Nanobody substitutions against a Saccharopolyspora biotin carboxyl carrier protein

Target, the biotin carboxyl carrier protein of acetyl-CoA carboxylase: MDAQMPGVFYRRPSPEANPFIEPGSVVRPGQTLGLIEVMKTFNEVKADRVCRVSKILLDDGDEVDVGQTMFEVDEP

Starting nanobody, numbered sequentially rather than by an antibody scheme: EVQLVESGGGLVQPGGSLRLSCTASGMVFIPGVIGWYRQAPGNQRELAATIIGWGRTEYADSVKGRFTISRDKNTVYLQMNSLKPEDTAVYYCHLRKKLGSYPPDEYWGQGTQVTVSS

Predicted complex (target, then binder):
Amino acid sequence: MDAQMPGVFYRRPSPEANPFIEPGSVVRPGQTLGLIEVMKTFNEVKADRVCRVSKILLDDGDEVDVGQTMFEVDEP
Amino acid sequence: EVQLVESGGGLVQPGGSLRLSCTASGMVFIPGVIGWYRQAPGNQRELAATIIGWGRTEYADSVKGRFTISRDKNTVYLQMNSLKPEDTAVYYCHLRKKLGSYPPDEYWGQGTQVTVSS
Repeated sequence: MDAQMPGVFYRRPSPEANPFIEPGSVVRPGQTLGLIEVMKTFNEVKADRVCRVSKILLDDGDEVDVGQTMFEVDEP
Repeated sequence: EVQLVESGGGLVQPGGSLRLSCTASGMVFIPGVIGWYRQAPGNQRELAATIIGWGRTEYADSVKGRFTISRDKNTVYLQMNSLKPEDTAVYYCHLRKKLGSYPPDEYWGQGTQVTVSS
């Protein structure tokens, strides 16, 4: 699952919160997987289908480029 | 509803220090831009310091190296060192949340007076 915009990636809604998802999570369409911050606007990264997130390749504060893989996914 | 409550202002001599606090109520988890604006008499309200996300910080040039913004849970601190008379102002806590194409949510505190004088 690749980034559609460049920016700063976040896995959780705050430093004190649990991440939106963990490796092994089964996600549904519209479910928030992370955030990308672009010029102080926070954009939700949402699943577009049912899948299992096998690996999360980015951490809070990592820069991400358009087309960069953020999540590895497979069939649930 | 979010409310911001400032504290820590006061009167201090030039070269002194103060630590401002801003506690957010009503919302525990806030991905946004939070920080401090200040307004001196006769001036427009201006940015002093902000935290974007978890720890990316921005400072006005006039306060760089003297002010440090930090966050602990729902409380944001502004450590103000080497204070100058020019720092005299009402300091306001400000939170801005901008999520995608949704309209921004903005919240302001009531302000706390900082006076730097001999």

The site spanned the target's Y10–E16 stretch, strand residues L35, E37, T41 and F42, and loop residues K40 and D60. The binder's W54 lay along Y10–P15, its P31 touched P13, L35 and F42, and its R56 and E58 formed salt bridges with E37 and K40. The CDR3 backbone hydrogen-bonded to target F42. Nothing was measured in a laboratory; structures and outcomes alike were computed.

Variant 1. With I30D in CDR1 and L99F in CDR3, the nanobody was predicted to bind far less strongly than the starting design. I30 had only grazed target P13 and S14, while L99 had rested against target F42. The variant could not be placed reliably, so no new contacts explained the loss.

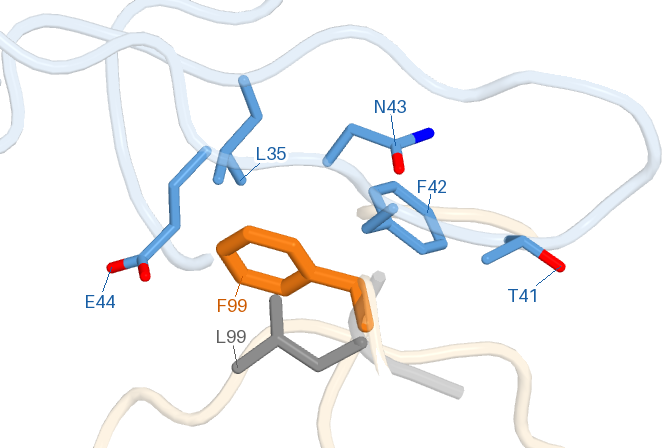
L99F near target T41, F42 and E44, with the old side chain gray, the new one orange and target residues blue. Each close-up shows one of several predicted models, with close polar atoms joined by dashes; the description keeps to bonds found in a majority of the models.

Variant 2. F29M and V33Q in CDR1, with R56L and E58D in CDR2, were flagged for a large predicted affinity loss. The binding position became uncertain. Leucine could not replace the salt bridge to target E37, and the shorter aspartate may have fallen short of target K40, which V33 had also touched.

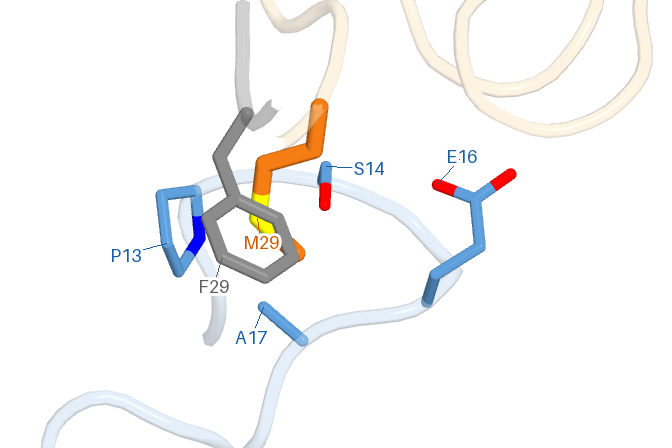
F29M near target P13, S14 and E16, laid onto the earlier design's pose.

Variant 3. Carrying G55L in CDR2 and K97R in CDR3, the modelled complex appeared far more stable than the starting one. Leucine reached target Y10 and D60, where glycine had made no steady contact, and binder I52 gained target F42. Position 97 stayed off the target, so new packing around the Y10 ring was the likelier cause. Both substitutions were carried forward.

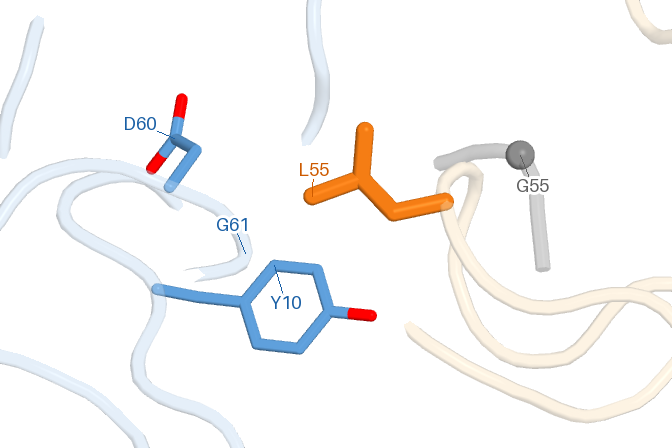
G55L beside target Y10, D60 and G61.

Variant 4. In silico, the CDR1 substitutions F29N, I30L, P31S and V33P sharply lowered affinity relative to the best design so far. No trustworthy pose emerged. Small, polar serine may have served target P13, L35 and F42 less well than P31 had, and proline at 33 may have distorted the loop beside target K40.

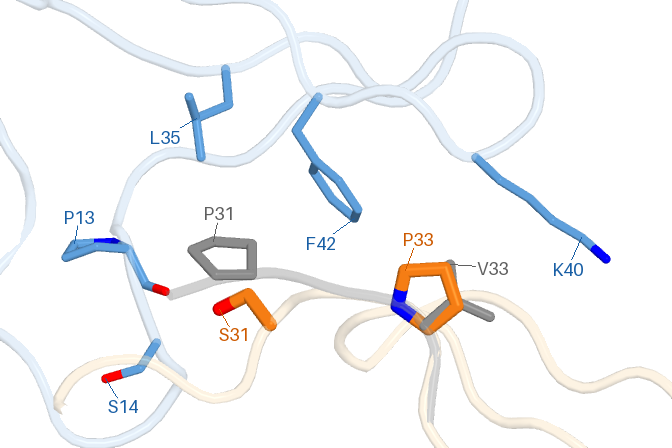
P31S and V33P near target P13, L35, K40 and F42, laid onto the earlier design's pose.

Variant 5. With I30D in CDR1 and R96Y, S101D and Y102E in CDR3, predicted binding was stronger than for variant 3. D30 met target S14, though near the like-charged E16, and Y96 brushed target K40. Positions 101 and 102 stayed out of contact, and binder P31, I52 and K73 each lost a contact, so the gain had no clear structural explanation. All four were kept, which cast suspicion on L99F in variant 1.

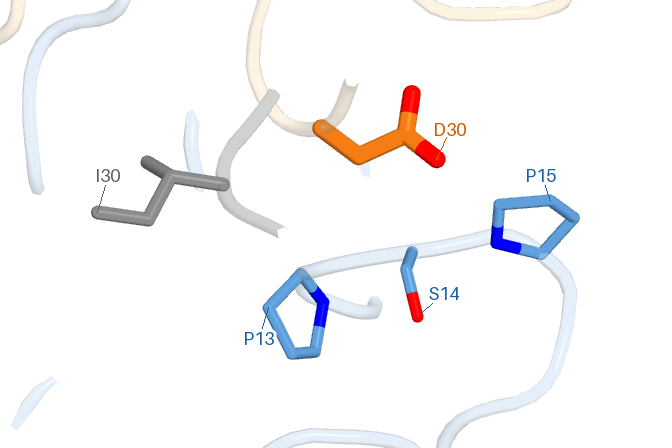
I30D beside target P13, S14 and P15.

Variant 6. P31Y in CDR1 and G100N in CDR3 were flagged for a predicted affinity gain over variant 5. Y31 kept proline's contacts with target L35 and F42, reached P13 and formed a backbone hydrogen bond with it. N100 retained the backbone bond to target F42, and added hydrogen bonds to the backbone and side chain of E44. Either could have contributed, and this became the best design so far.

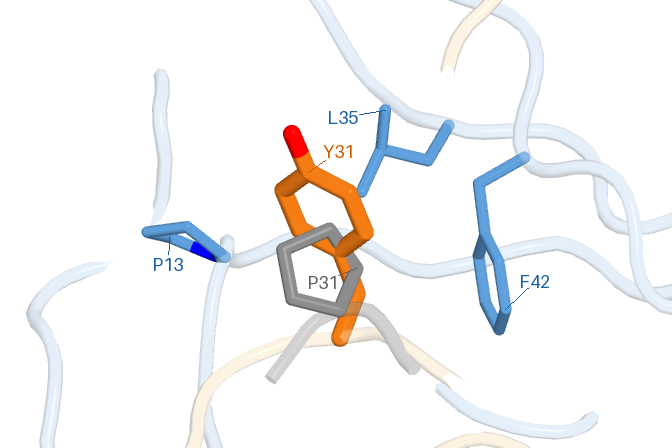
P31Y beside target P13, L35 and F42.

Variant 7. Carrying V28L in CDR1 and L55W in CDR2, the modelled complex appeared less stable than variant 6. Position 28 stayed off the target. W55 lay against target D60 and G61 but lost Y10, suggesting that the larger ring fitted poorly in leucine's place. Binder Y31 and I52 also lost packing against target P13 and F42, respectively.

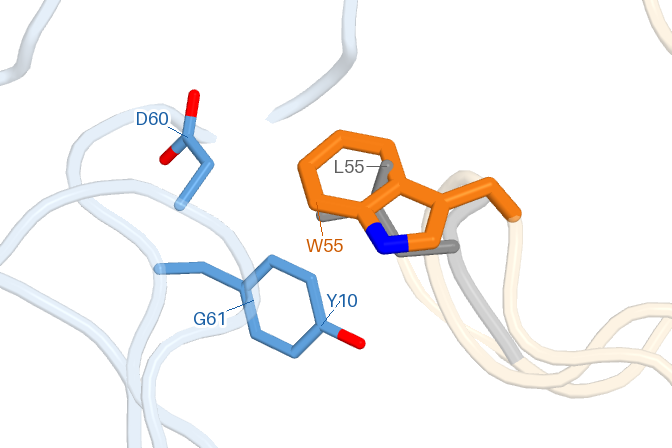
L55W beside target Y10, D60 and G61.

Variant 8. In silico, L99I and N100Y in CDR3 lowered affinity far below that of the best design so far. L99, which by then lay against target E44, gave way to an isoleucine that only skimmed T41 and F42. Y100 kept the backbone bond to target F42 and touched N43, but lacked asparagine's hydrogen bonds to E44. Losing E44 at both positions plausibly explained the drop.

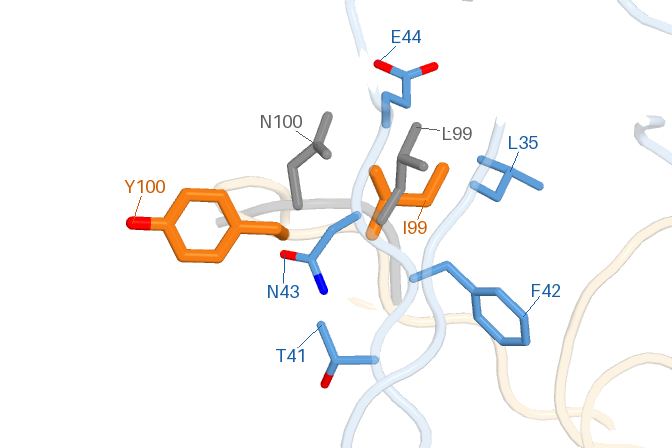
N100Y and L99I near target F42, N43 and E44.

Variant 9. With Y31P in CDR1 and Y96E in CDR3, the nanobody was predicted to bind less strongly than variant 6. Proline still touched target L35 and F42 but gave up P13, including the backbone bond, consistent with its lack of an amide hydrogen. E96 lost tyrosine's light touch on target K40 and formed no salt bridge in return.

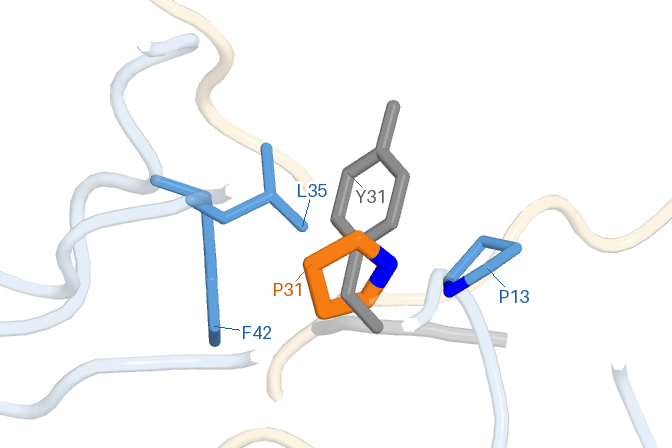
Y31P beside target P13, L35 and F42.

Variant 10. Y31V, L55Q, Y96L and L99R, spread over all three CDRs, were flagged for a large predicted affinity loss. V31 kept the backbone bond to target P13 but traded L35 for Y10. Polar Q55 left target Y10, L96 left K40, and R99 lay against F42 instead of pairing with E44. Binder N100 also lost its hold on the E44 side chain, so no single cause stood out.

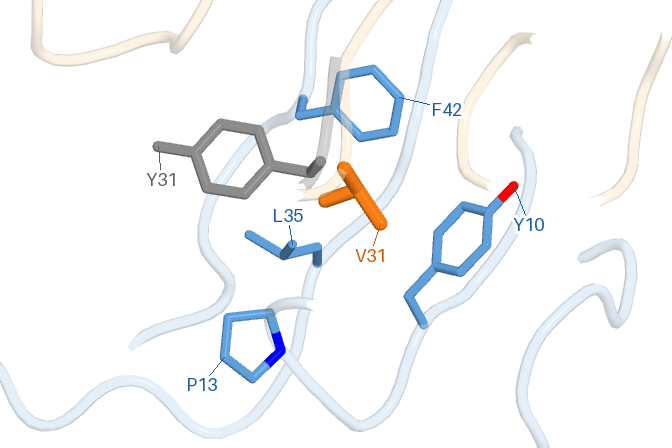
Y31V near target Y10, P13, L35 and F42.

Variant 11. Carrying G32P in CDR1 and W54V in CDR2, the modelled complex appeared less stable than the best design so far. P32, like glycine, made only glancing contact. V54 reached most of tryptophan's partners and added target D60 but missed P13, while binder L55 lost target Y10. Valine probably covered this stretch less fully than the broad indole ring.

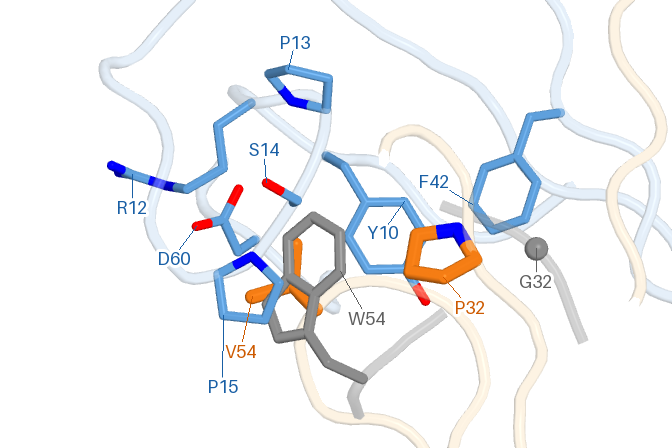
W54V and G32P near target Y10, P13, P15 and F42.

Variant 12. In silico, D30R in CDR1 and G53T in CDR2 lowered affinity relative to variant 6. R30 settled against target S14, and T53 gained a hydrogen bond to target Y10 and packing against Y10 and F42, which glycine had only brushed. Neighboring binder I52, however, lost target E37 and F42, suggesting that the added side chain displaced existing contacts.

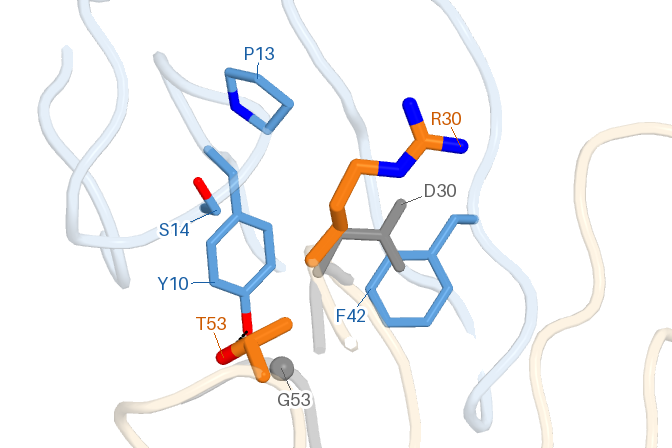
G53T and D30R near target Y10, S14 and F42.

Variant 13. With D30M in CDR1 and W54Y in CDR2, predicted binding was weaker than for the best design so far. M30 leaned on target P13, which aspartate had only grazed. Y54 hydrogen-bonded to target D60 and the R12 backbone but, like V54, missed P13. The new bonds may not have made up for tryptophan's wider coverage.

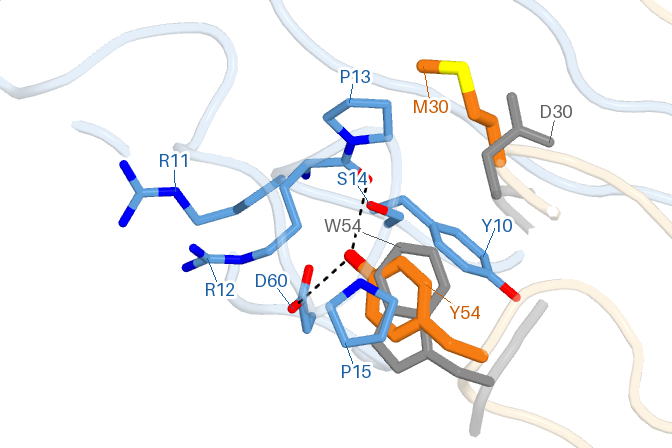
W54Y and D30M near target R12, P13 and D60.

Variant 14. Y96E and L99H in CDR3 were flagged for a large predicted affinity loss. E96 again lost touch with target K40. H99 lay against target E44 as leucine had, but binder N100 no longer packed against that residue. This modest change in contacts did not fully explain so large a drop.

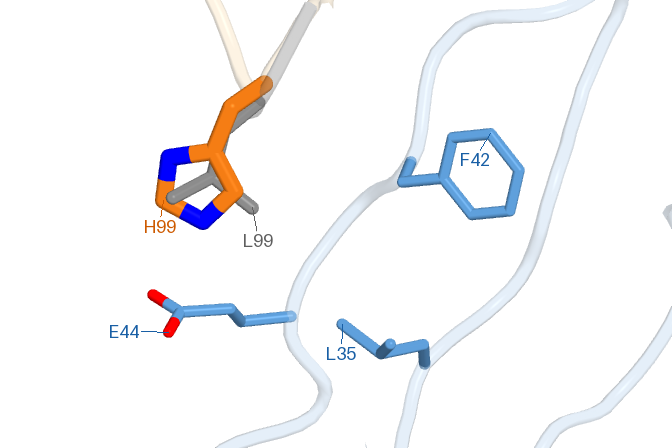
L99H near target L35, F42 and E44.

Variant 15. Carrying Y31I and G32W in CDR1, R56Y in CDR2 and L99F in CDR3, the modelled complex appeared far less stable than variant 6. I31 kept the backbone bond to target P13 but shifted its packing from P13 to Y10, W32 merely skimmed F42, and F99 added L35 and F42. Y56 touched target V8 and hydrogen-bonded to the G61 backbone, but gave up the E37 salt bridge, one plausible cost among several.

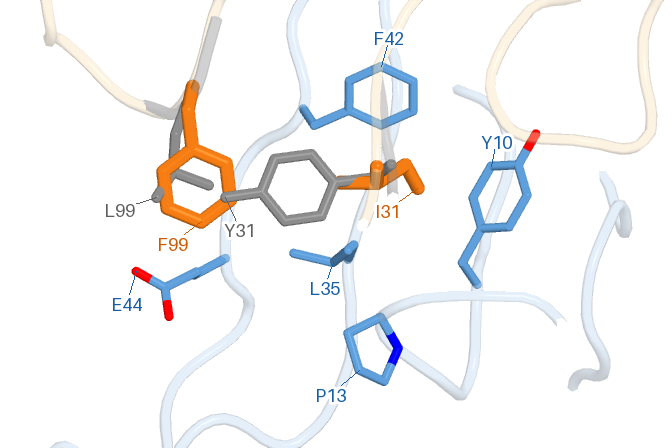
Y31I and L99F near target Y10, L35, F42 and E44.

Variant 16. In silico, Y31D and G32Y in CDR1 lowered affinity relative to the best design so far. D31 kept target P13, including the backbone bond, and F42, but lost L35, while Y32 added no firm contact. A short, charged side chain probably suited this nonpolar patch poorly, and a new salt bridge from binder R71 to target E16 did not rescue the variant.

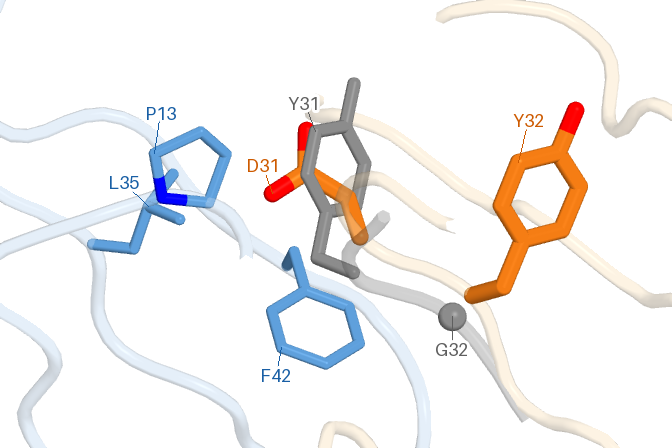
Y31D and G32Y near target P13, L35 and F42.

Variant 17. With L55K in CDR2 and K98Y in CDR3, the nanobody was predicted to bind less strongly than variant 6. K55 kept target Y10 and D60, adding G61 and a backbone hydrogen bond to Y10, but no salt bridge. Y98 reproduced lysine's contacts with target T41 and F42. The contacts did not explain the loss.

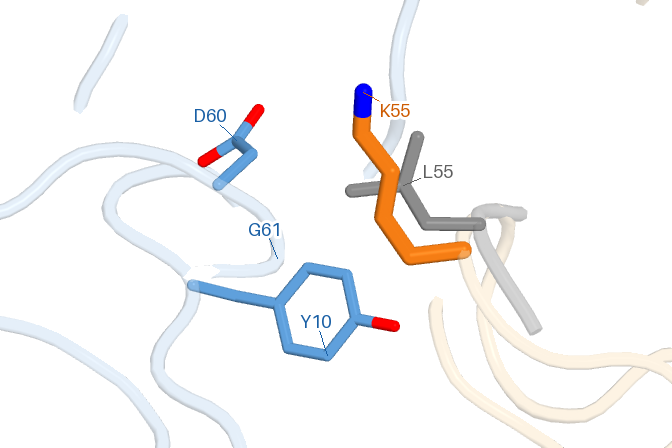
L55K beside target Y10, D60 and G61.

The best design overall was variant 6, carrying I30D, P31Y, G55L, R96Y, K97R, G100N, S101D and Y102E. Its modelled interface was confident, and it was predicted to bind far more strongly than the start.

Final sequence: EVQLVESGGGLVQPGGSLRLSCTASGMVFDYGVIGWYRQAPGNQRELAATIIGWLRTEYADSVKGRFTISRDKNTVYLQMNSLKPEDTAVYYCHLYRKLNDEPPDEYWGQGTQVTVSS

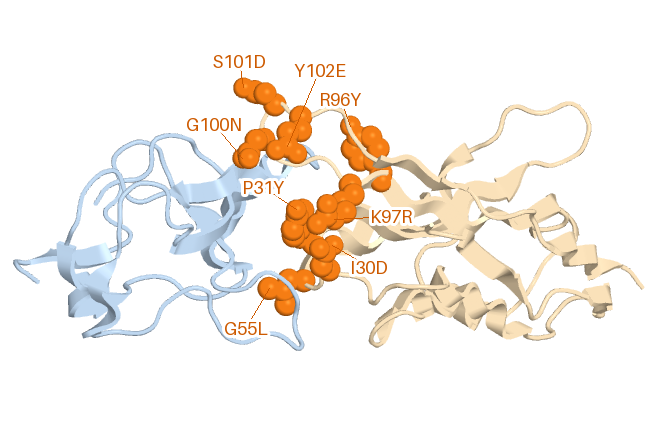
The whole final complex, with the target pale blue, the binder pale orange and side chains that differ from the start as orange spheres.

For this target, the predictions favored covering exposed nonpolar surfaces while keeping the polar contacts around them. That meant tyrosine at binder 31 over target P13, L35 and F42, tryptophan at 54 along Y10–P15, and leucine at 55 against Y10. The binder's V33 and I52 lay against target K40, and its R56 and E58 supplied opposite charges to target E37 and K40. In CDR3, the predictions favored backbone bonds from 98 and 100 to target F42, with leucine at 99 and a small hydrogen-bonding amide at 100 meeting E44.

They argued against replacing L99, which always accompanied a large predicted loss, and against removing R56, adding side chains at G32 or G53, or putting bulkier or polar residues at 55. Extra contacts alone did not ensure a better prediction. Because every variant combined substitutions, each of these preferences remained an inference.